# Editing a minibinder against a DUF6471 domain-containing protein

The target is a DUF6471 domain-containing protein from Bacteroidota.

Target sequence: MKPWNEYIKRKLKSEMVKRGISNDELVQRLDRIGVEMSKSSLVNKISRGSFSAAFLIQCLYVIGCHEIEIEEPLSMVAENPVKYKKSKKKS

Starting binder sequence: SERRREFLEFYLRLKRELEEIERKMERIIERLIEEGSELAERARRKRIVEIEYDPDRNRIRIRHTVDPGSKKADFYMRLMALAERQ

In silico complex, binder last:
């Protein structure tokens, strides 16, 4: 179980949505820096969330996201204590 | 805690992977310099990405350290792609 893979996947998708960048556009931008892959390969790679540090860095660069912070998922919901209590049921 | 340990291990994995790819990139840079590439000569020496861990906030920061869209940054990203194919 690798919860950080899911978080990283969600983070990348969120940054793409903020910038209006589709998977088709990401494929094109990656191709311009020499990272060649089909759209289906890209979608599968992101869906698994287990990309390498290099792939993550390349994606962030081509979408124009030059800094990100990765935090523990619970810290993102800490401002709502009621929700936090509910998530404890998962343990 | 177990979550903090897992997060720290994730950070160390990212750092290790970045260092490995940077070493491959350095070898390519050295070959290009031997072949007379002025761009490679100007581009050697610097990290292009920093991955930092803040233990107080349990937070990882990933940041590009070269100017986005510059010839140097584009060169490094292409080198990273080449290094991955080795």
């Amino acid at each position: 179980m690798k919860p950080w893979n899911e978080y990283i996947k969600r983070k990348l998708k969120s940054e793409m949505v903020k910038r209006g960048i589709s998977n088709d556009e990401l494929v094109q931008r990656l191709d311009r820096i020499g990272v060649e892959m089909s759209k289906s390969s890209l979608v599968n790679k992101i869906s698994r969330g287990s990309f390498s540090a290099a792939f993550l860095i390349q994606c962030l660069y081509v979408i124009g996201c030059h800094e990100i912070e990765i935090e523990e998922p619970l810290s993102m919901v800490a401002e709502n204590p009621v929700k936090y209590k509910k998530s404890k049921k998962k343990s | 805690s177990e979550r903090r340990r897992e997060f720290l291990e994730f950070y160390l994995r990212l750092k290790r992977e970045l260092e490995e790819i940077e070493r491959k990139m350095e070898r390519i840079i050295e070959r290009l310099i031997e072949e007379g590439s002025e761009l490679a000569e100007r581009a050697r020496r610097k990290r292009i990405v920093e991955i930092e861990y803040d233990p107080d906030r349990n937070r990882i920061r990933i940041r590009h350290t070269v100017d986005p869209g510059s010839k140097k940054a584009d060169f490094y990203m292409r080198l990273m792609a080449l290094a991955e194919r080795q």

All structures and binding outcomes here are computed predictions rather than measurements.

## Candidate 1

Q: Is F10M/A81M predicted to bind better or worse than the baseline, our starting design?

A: Neither; about the same. In binder helix 1, Met10 keeps the phenylalanine's contacts with target Trp4 and Ile8 and adds Tyr7. In helix 3, Met81 reaches beyond target Gly34 to Val35. Other contacts disappear, and neither edit is kept.

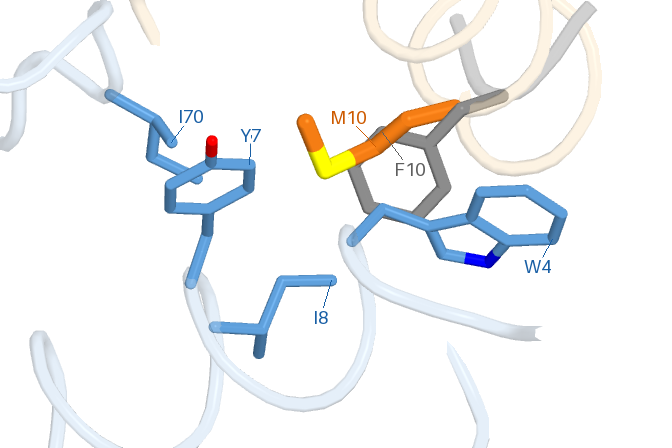
F10M, with the old side chain gray, the new one orange, and target Trp4, Tyr7, Ile8 and Ile70 blue. These views use one predicted model apiece and draw its polar contacts as dashes; a bond that most other predictions lack is treated as absent in the text.

## Candidate 2

Q: Does E6V improve predicted binding?

A: No; it is neither better nor worse. Glu6 in binder helix 1 only grazes target Pro3 and Trp4, and valine only grazes Trp4. The position seems too peripheral to matter much.

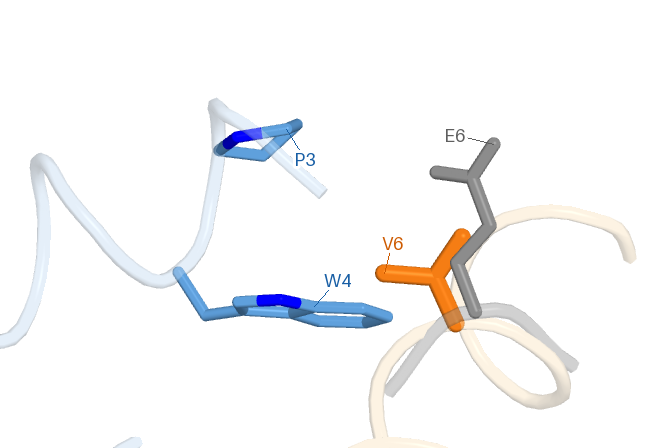
E6V beside target Pro3 and Trp4.

## Candidate 3

Q: Is R59L/H64Y expected to bind more tightly than the baseline?

A: No, about as tightly. Both edits lie in binder strand 2. Leu59 still touches target Glu69 and Glu71 but loses arginine's salt bridges to them. Tyr64 rests against target Ile57, Tyr61 and His66, where histidine meets Leu60 and Tyr61. A gain and a loss may cancel.

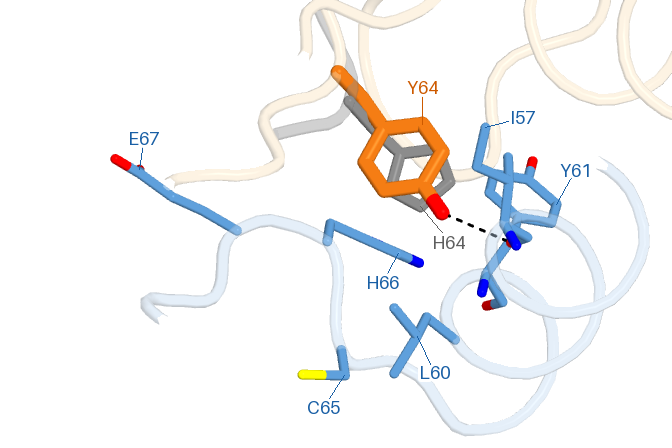
H64Y among target Ile57, Leu60, Tyr61 and His66.

## Candidate 4

Q: Does E6V/H64S hurt modelled binding?

A: No, it is essentially unchanged. Binder Val6 now leans on target Trp4. The small Ser64 gives up histidine's contacts with target Ile57, Leu60 and Tyr61, but keeps the backbone hydrogen bond to His66. That bond needs no particular side chain, which may explain the tolerance.

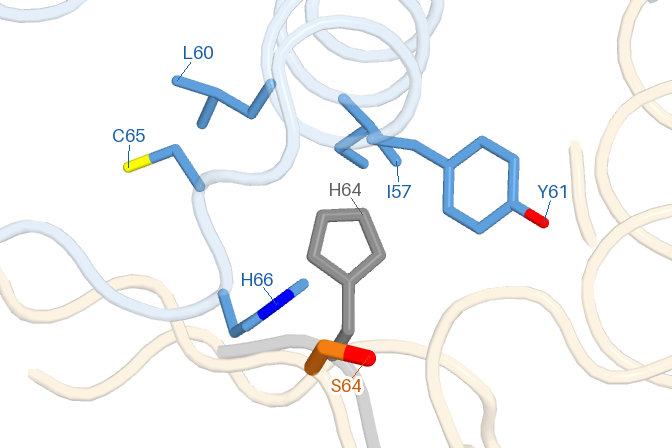
H64S near target Ile57, Leu60, Tyr61 and His66.

## Candidate 5

Q: Is F7Y/R85L predicted to be harmful or helpful to the complex?

A: Neither; roughly neutral. In binder helix 1, Tyr7 trades contact with target Trp4 for Glu72 and hydrogen-bonds to the Glu71 backbone. In helix 3, Leu85 loses arginine's hydrogen bond to target Gly34 and finds no lasting partner.

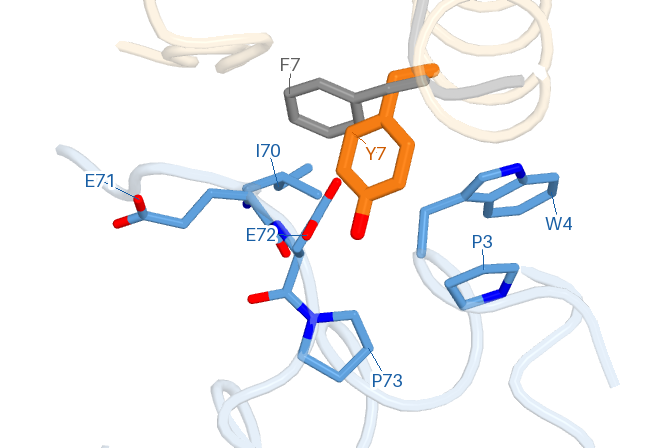
F7Y beside target Trp4, Ile70, Glu71 and Glu72.

## Candidate 6

Q: Would R4D be expected to bind better or worse than the baseline?

A: About the same. Arg4 in binder helix 1 hardly reaches target Glu72. Aspartate puts a negative charge near that glutamate, but water may screen the repulsion at this edge of the interface.

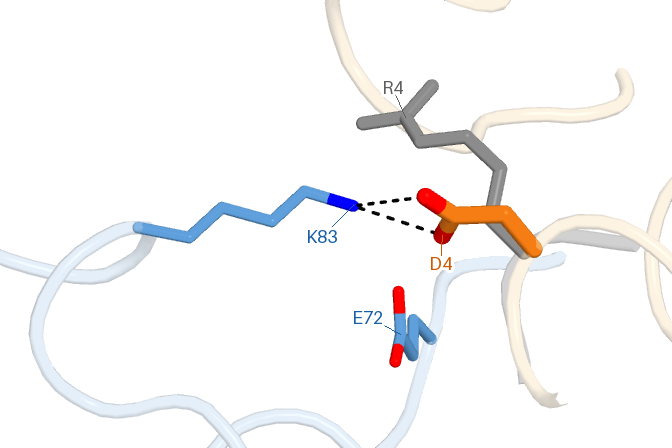
R4D with target Glu72 and Lys83.

## Candidate 7

Q: Does I62H represent an improvement in computed binding?

A: No, a large regression. Ile62 in binder strand 2 pairs with target strand residue Ile68 through both backbone hydrogen bonding and side-chain packing. Histidine loses both and touches target Leu60 instead, while binder His64 loses its hold on target Ile57 and Leu60. A polar ring probably suits this hydrophobic site poorly.

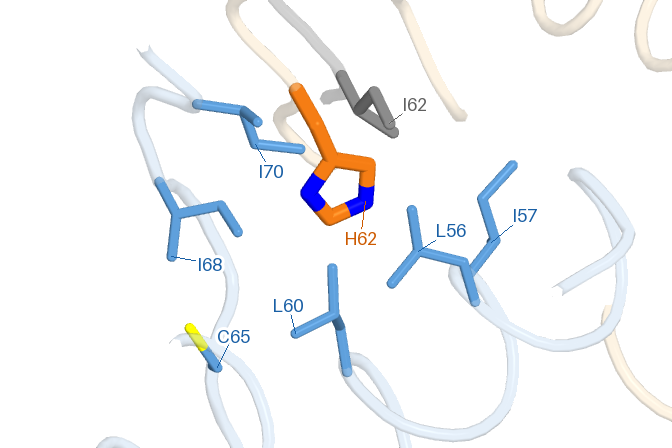
I62H among target Leu56, Ile57, Leu60 and Ile68.

## Candidate 8

Q: Is I62W predicted to bind more tightly than the baseline?

A: No, less tightly. Tryptophan preserves the pairing with target Ile68 and also reaches Leu56, Ile57 and Leu60 on a target helix. However, binder Arg59 loses its salt bridge to target Glu71, and binder Arg61 its packing against target Glu67. The bulky ring may strain the strand's fit despite touching more of the target.

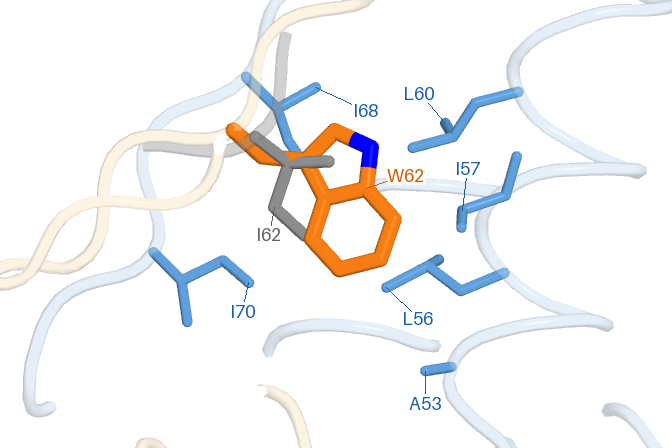
I62W among target Leu56, Ile57, Leu60 and Ile68.

## Candidate 9

Q: Does N58D/I62Y hurt predicted binding?

A: Yes, it hurts. In binder strand 2, Asp58 replaces a hydrogen bond to target Glu72 with a nearby like charge. Tyr62 keeps target Ile68 and adds Ile57 and Leu60, but binder Arg61 lets go of target Glu67 and Glu69. Either edit could be responsible, though all the rings tried at position 62 accompany a decline.

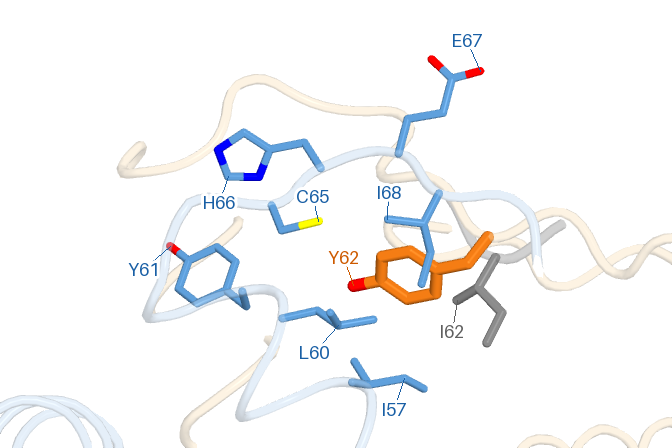
I62Y with target Ile57, Leu60, Glu67 and Ile68.

## Candidate 10

Q: Is E17K/R85Y harmful or helpful to the modelled complex?

A: Very harmful. Glu17 in binder helix 1 hydrogen-bonds to the backbone of target Ala53, which lysine scarcely reaches. Ala53 begins a helix, where exposed backbone amides generally favor negative charge. Binder Tyr85 loses the bond to target Gly34, but candidate 5 tolerates that loss, so the charge reversal is the likelier, though unproven, cause.

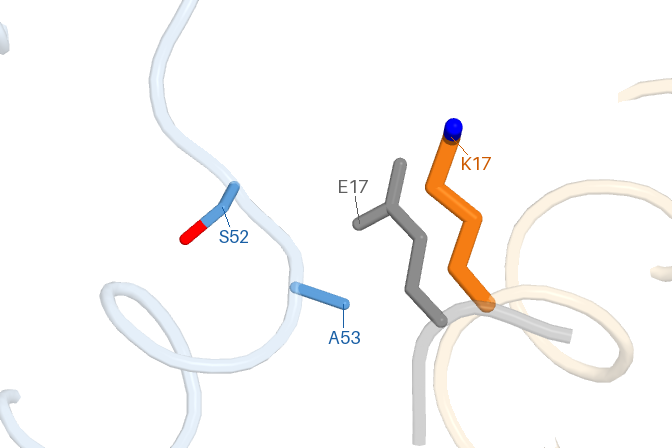
E17K beside target Ser52 and Ala53.

## Candidate 11

Q: Does F7V/F10Y improve predicted binding?

A: Yes, an improvement. In binder helix 1, the smaller Val7 keeps target Trp4 and exchanges Ile70 and Glu71 for Glu72. Binder Tyr10 retains target Trp4 and Ile8 and adds Ile70, which binder Ile60 and Ile62 now also contact.

Removing the ring at position 7 may let these neighbors settle around target Ile70, although neither edit is tested alone. The gain comes despite binder Asn58 losing its hydrogen bond to target Glu72. Both edits enter the baseline.

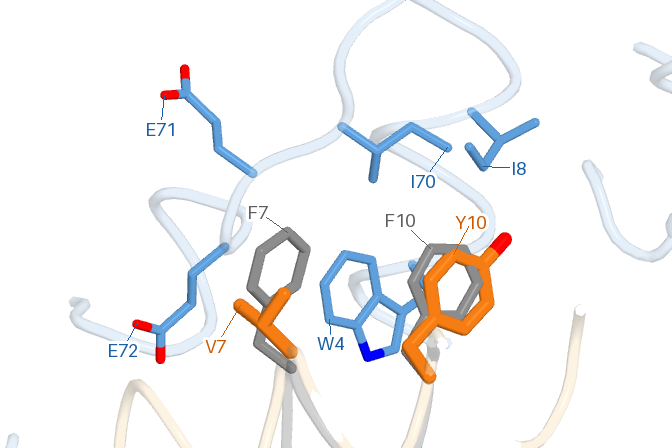
F7V/F10Y, with the old binder laid onto the new pose, near target Trp4, Ile8, Ile70 and Glu72.

## Candidate 12

Q: Is M77F expected to bind more tightly than the new baseline?

A: No, about as tightly. Met77 in binder helix 3 lies against target Ile33, Ile57 and Tyr61. Phenylalanine drops Ile33 but keeps the others, suggesting that this patch accepts more than one hydrophobic shape. The baseline keeps methionine.

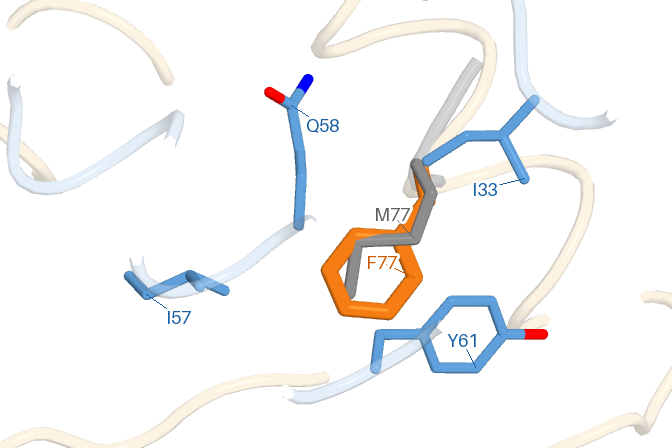
M77F among target Ile33, Ile57, Gln58 and Tyr61.

## Candidate 13

Q: Does V7I/H64F hurt computed binding?

A: No, it is essentially unchanged. Binder Ile7 keeps target Trp4 but loses Glu72. Binder Phe64 trades histidine's hydrogen bonds to the target Ile57 and Cys65 backbones for added packing against Ile57 and His66. Binder Arg59 also loses its salt bridge to target Glu71. The pair is not carried forward.

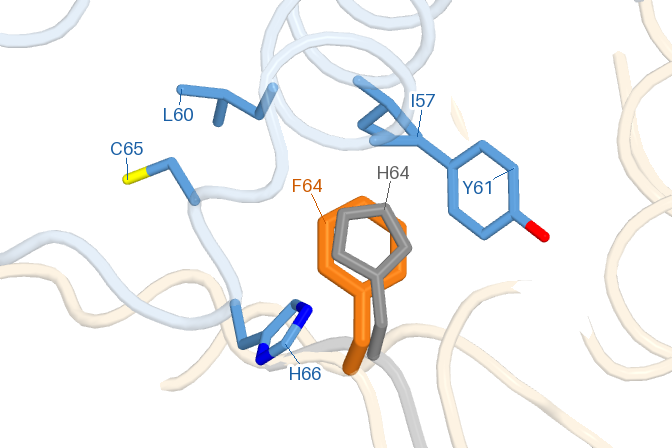
H64F with target Ile57, Leu60, Tyr61, Cys65 and His66.

## Candidate 14

Q: Is E84Q predicted to help or harm the complex?

A: Neither; roughly neutral. In binder helix 3, glutamate and glutamine both touch target Ala54 and hydrogen-bond to Gln58. With an uncharged partner, the negative charge appears dispensable. Glutamate stays.

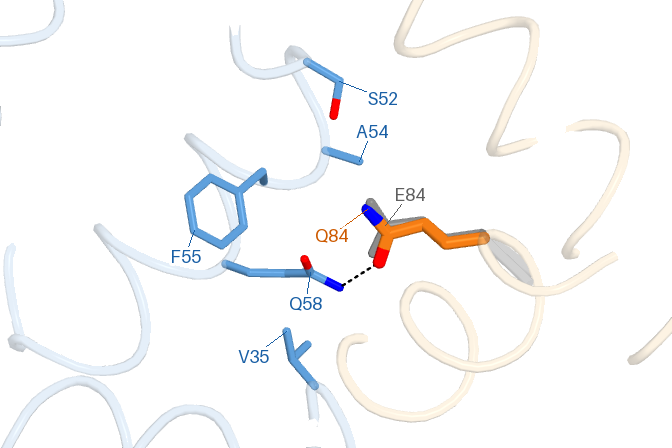
E84Q beside target Ala54 and Gln58.

## Candidate 15

Q: Is E17D predicted to bind better or worse than the baseline?

A: About the same. The shorter aspartate loses the hydrogen bond to target Ala53 and only brushes that residue. The bond therefore seems optional, which points toward charge as the problem in candidate 10. The baseline is unchanged.

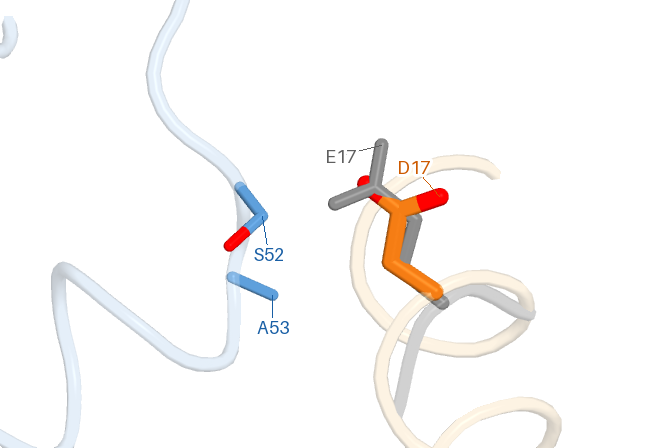
E17D near target Ser52 and Ala53.

## Candidate 16

Q: Does H64F alone improve modelled binding?

A: Yes, an improvement. Binder Phe64 gives up histidine's side-chain hydrogen bonds to target Ile57 and Cys65. It nestles against target Ile57, Leu60, Tyr61 and His66 and keeps the backbone bond to His66.

A nonpolar ring plausibly suits this largely hydrophobic site. Candidate 13 differs only by V7I, which apparently cancels the benefit. Tyrosine's neutral result in candidate 3 could reflect its hydroxyl, the accompanying R59L or the earlier baseline. H64F joins the baseline.

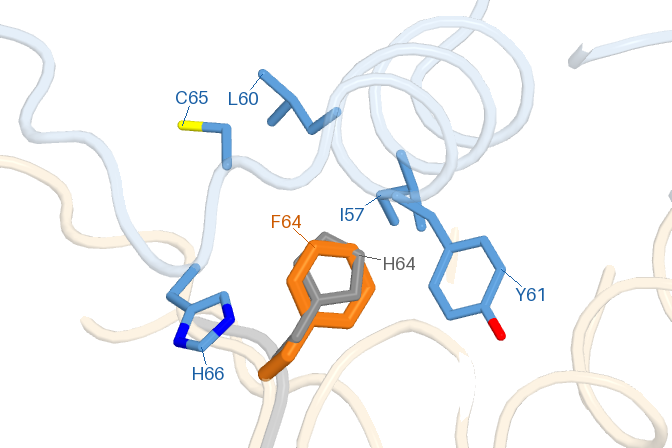
H64F among target Ile57, Leu60, Tyr61 and His66.

## Candidate 17

Q: Is L14M/M77Q expected to bind more tightly than the baseline?

A: No, far less tightly. Met14 in binder helix 1 touches target Ala53, as leucine does. Binder Gln77 keeps target Ile33 and Tyr61 but loses methionine's contacts with Ile57 and Gln58, and binder Tyr10 slips off target Ile70. A polar amide on a hydrophobic patch is the likelier cause, although L14M may contribute. Neither edit is kept.

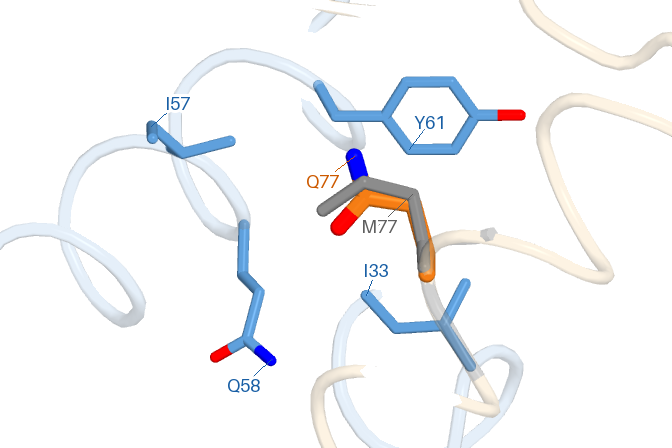
M77Q among target Ile33, Ile57, Gln58 and Tyr61.

## What this target wants from a binder

The best design carries F7V/F10Y/H64F and is predicted to bind far better than the starting design.

Final binder sequence: SERRREVLEYYLRLKRELEEIERKMERIIERLIEEGSELAERARRKRIVEIEYDPDRNRIRIRFTVDPGSKKADFYMRLMALAERQ

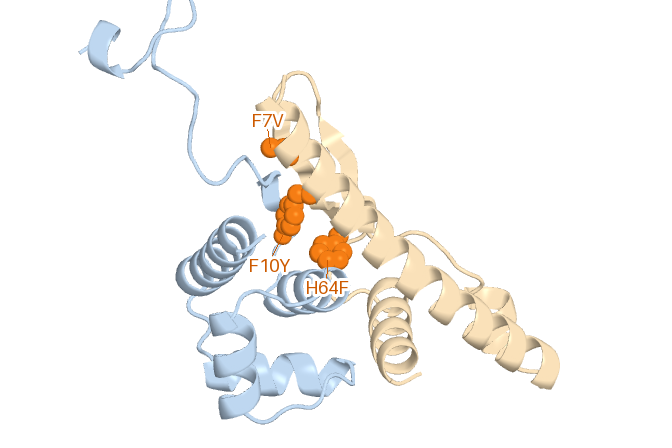
The final complex, with the target pale blue, the binder pale orange, and the F7V/F10Y/H64F side chains as orange spheres.

The predictions favor a binder strand whose Ile60, Ile62 and Phe64 pair backbone to backbone with target Ile70, Ile68 and His66. Position 62 does best with aliphatic isoleucine and position 64 with a nonpolar ring. Alongside, binder Arg57 and Arg59 complement target Glu69, with Arg59 also reaching Glu71.

In binder helix 1, they favor small Val7 together with aromatic Tyr10 around target Trp4 and Ile70, and an acidic residue at position 17 near target Ala53. In helix 3, they favor a hydrophobic residue at position 77, methionine or phenylalanine, against target Ile57 and Tyr61. Binder positions 4, 6 and 84 tolerate the edits tried.

The predictions argue against polar or bulky rings at binder position 62 and, less certainly because those edits come in pairs, against positive charge at 17 or a polar side chain at 77.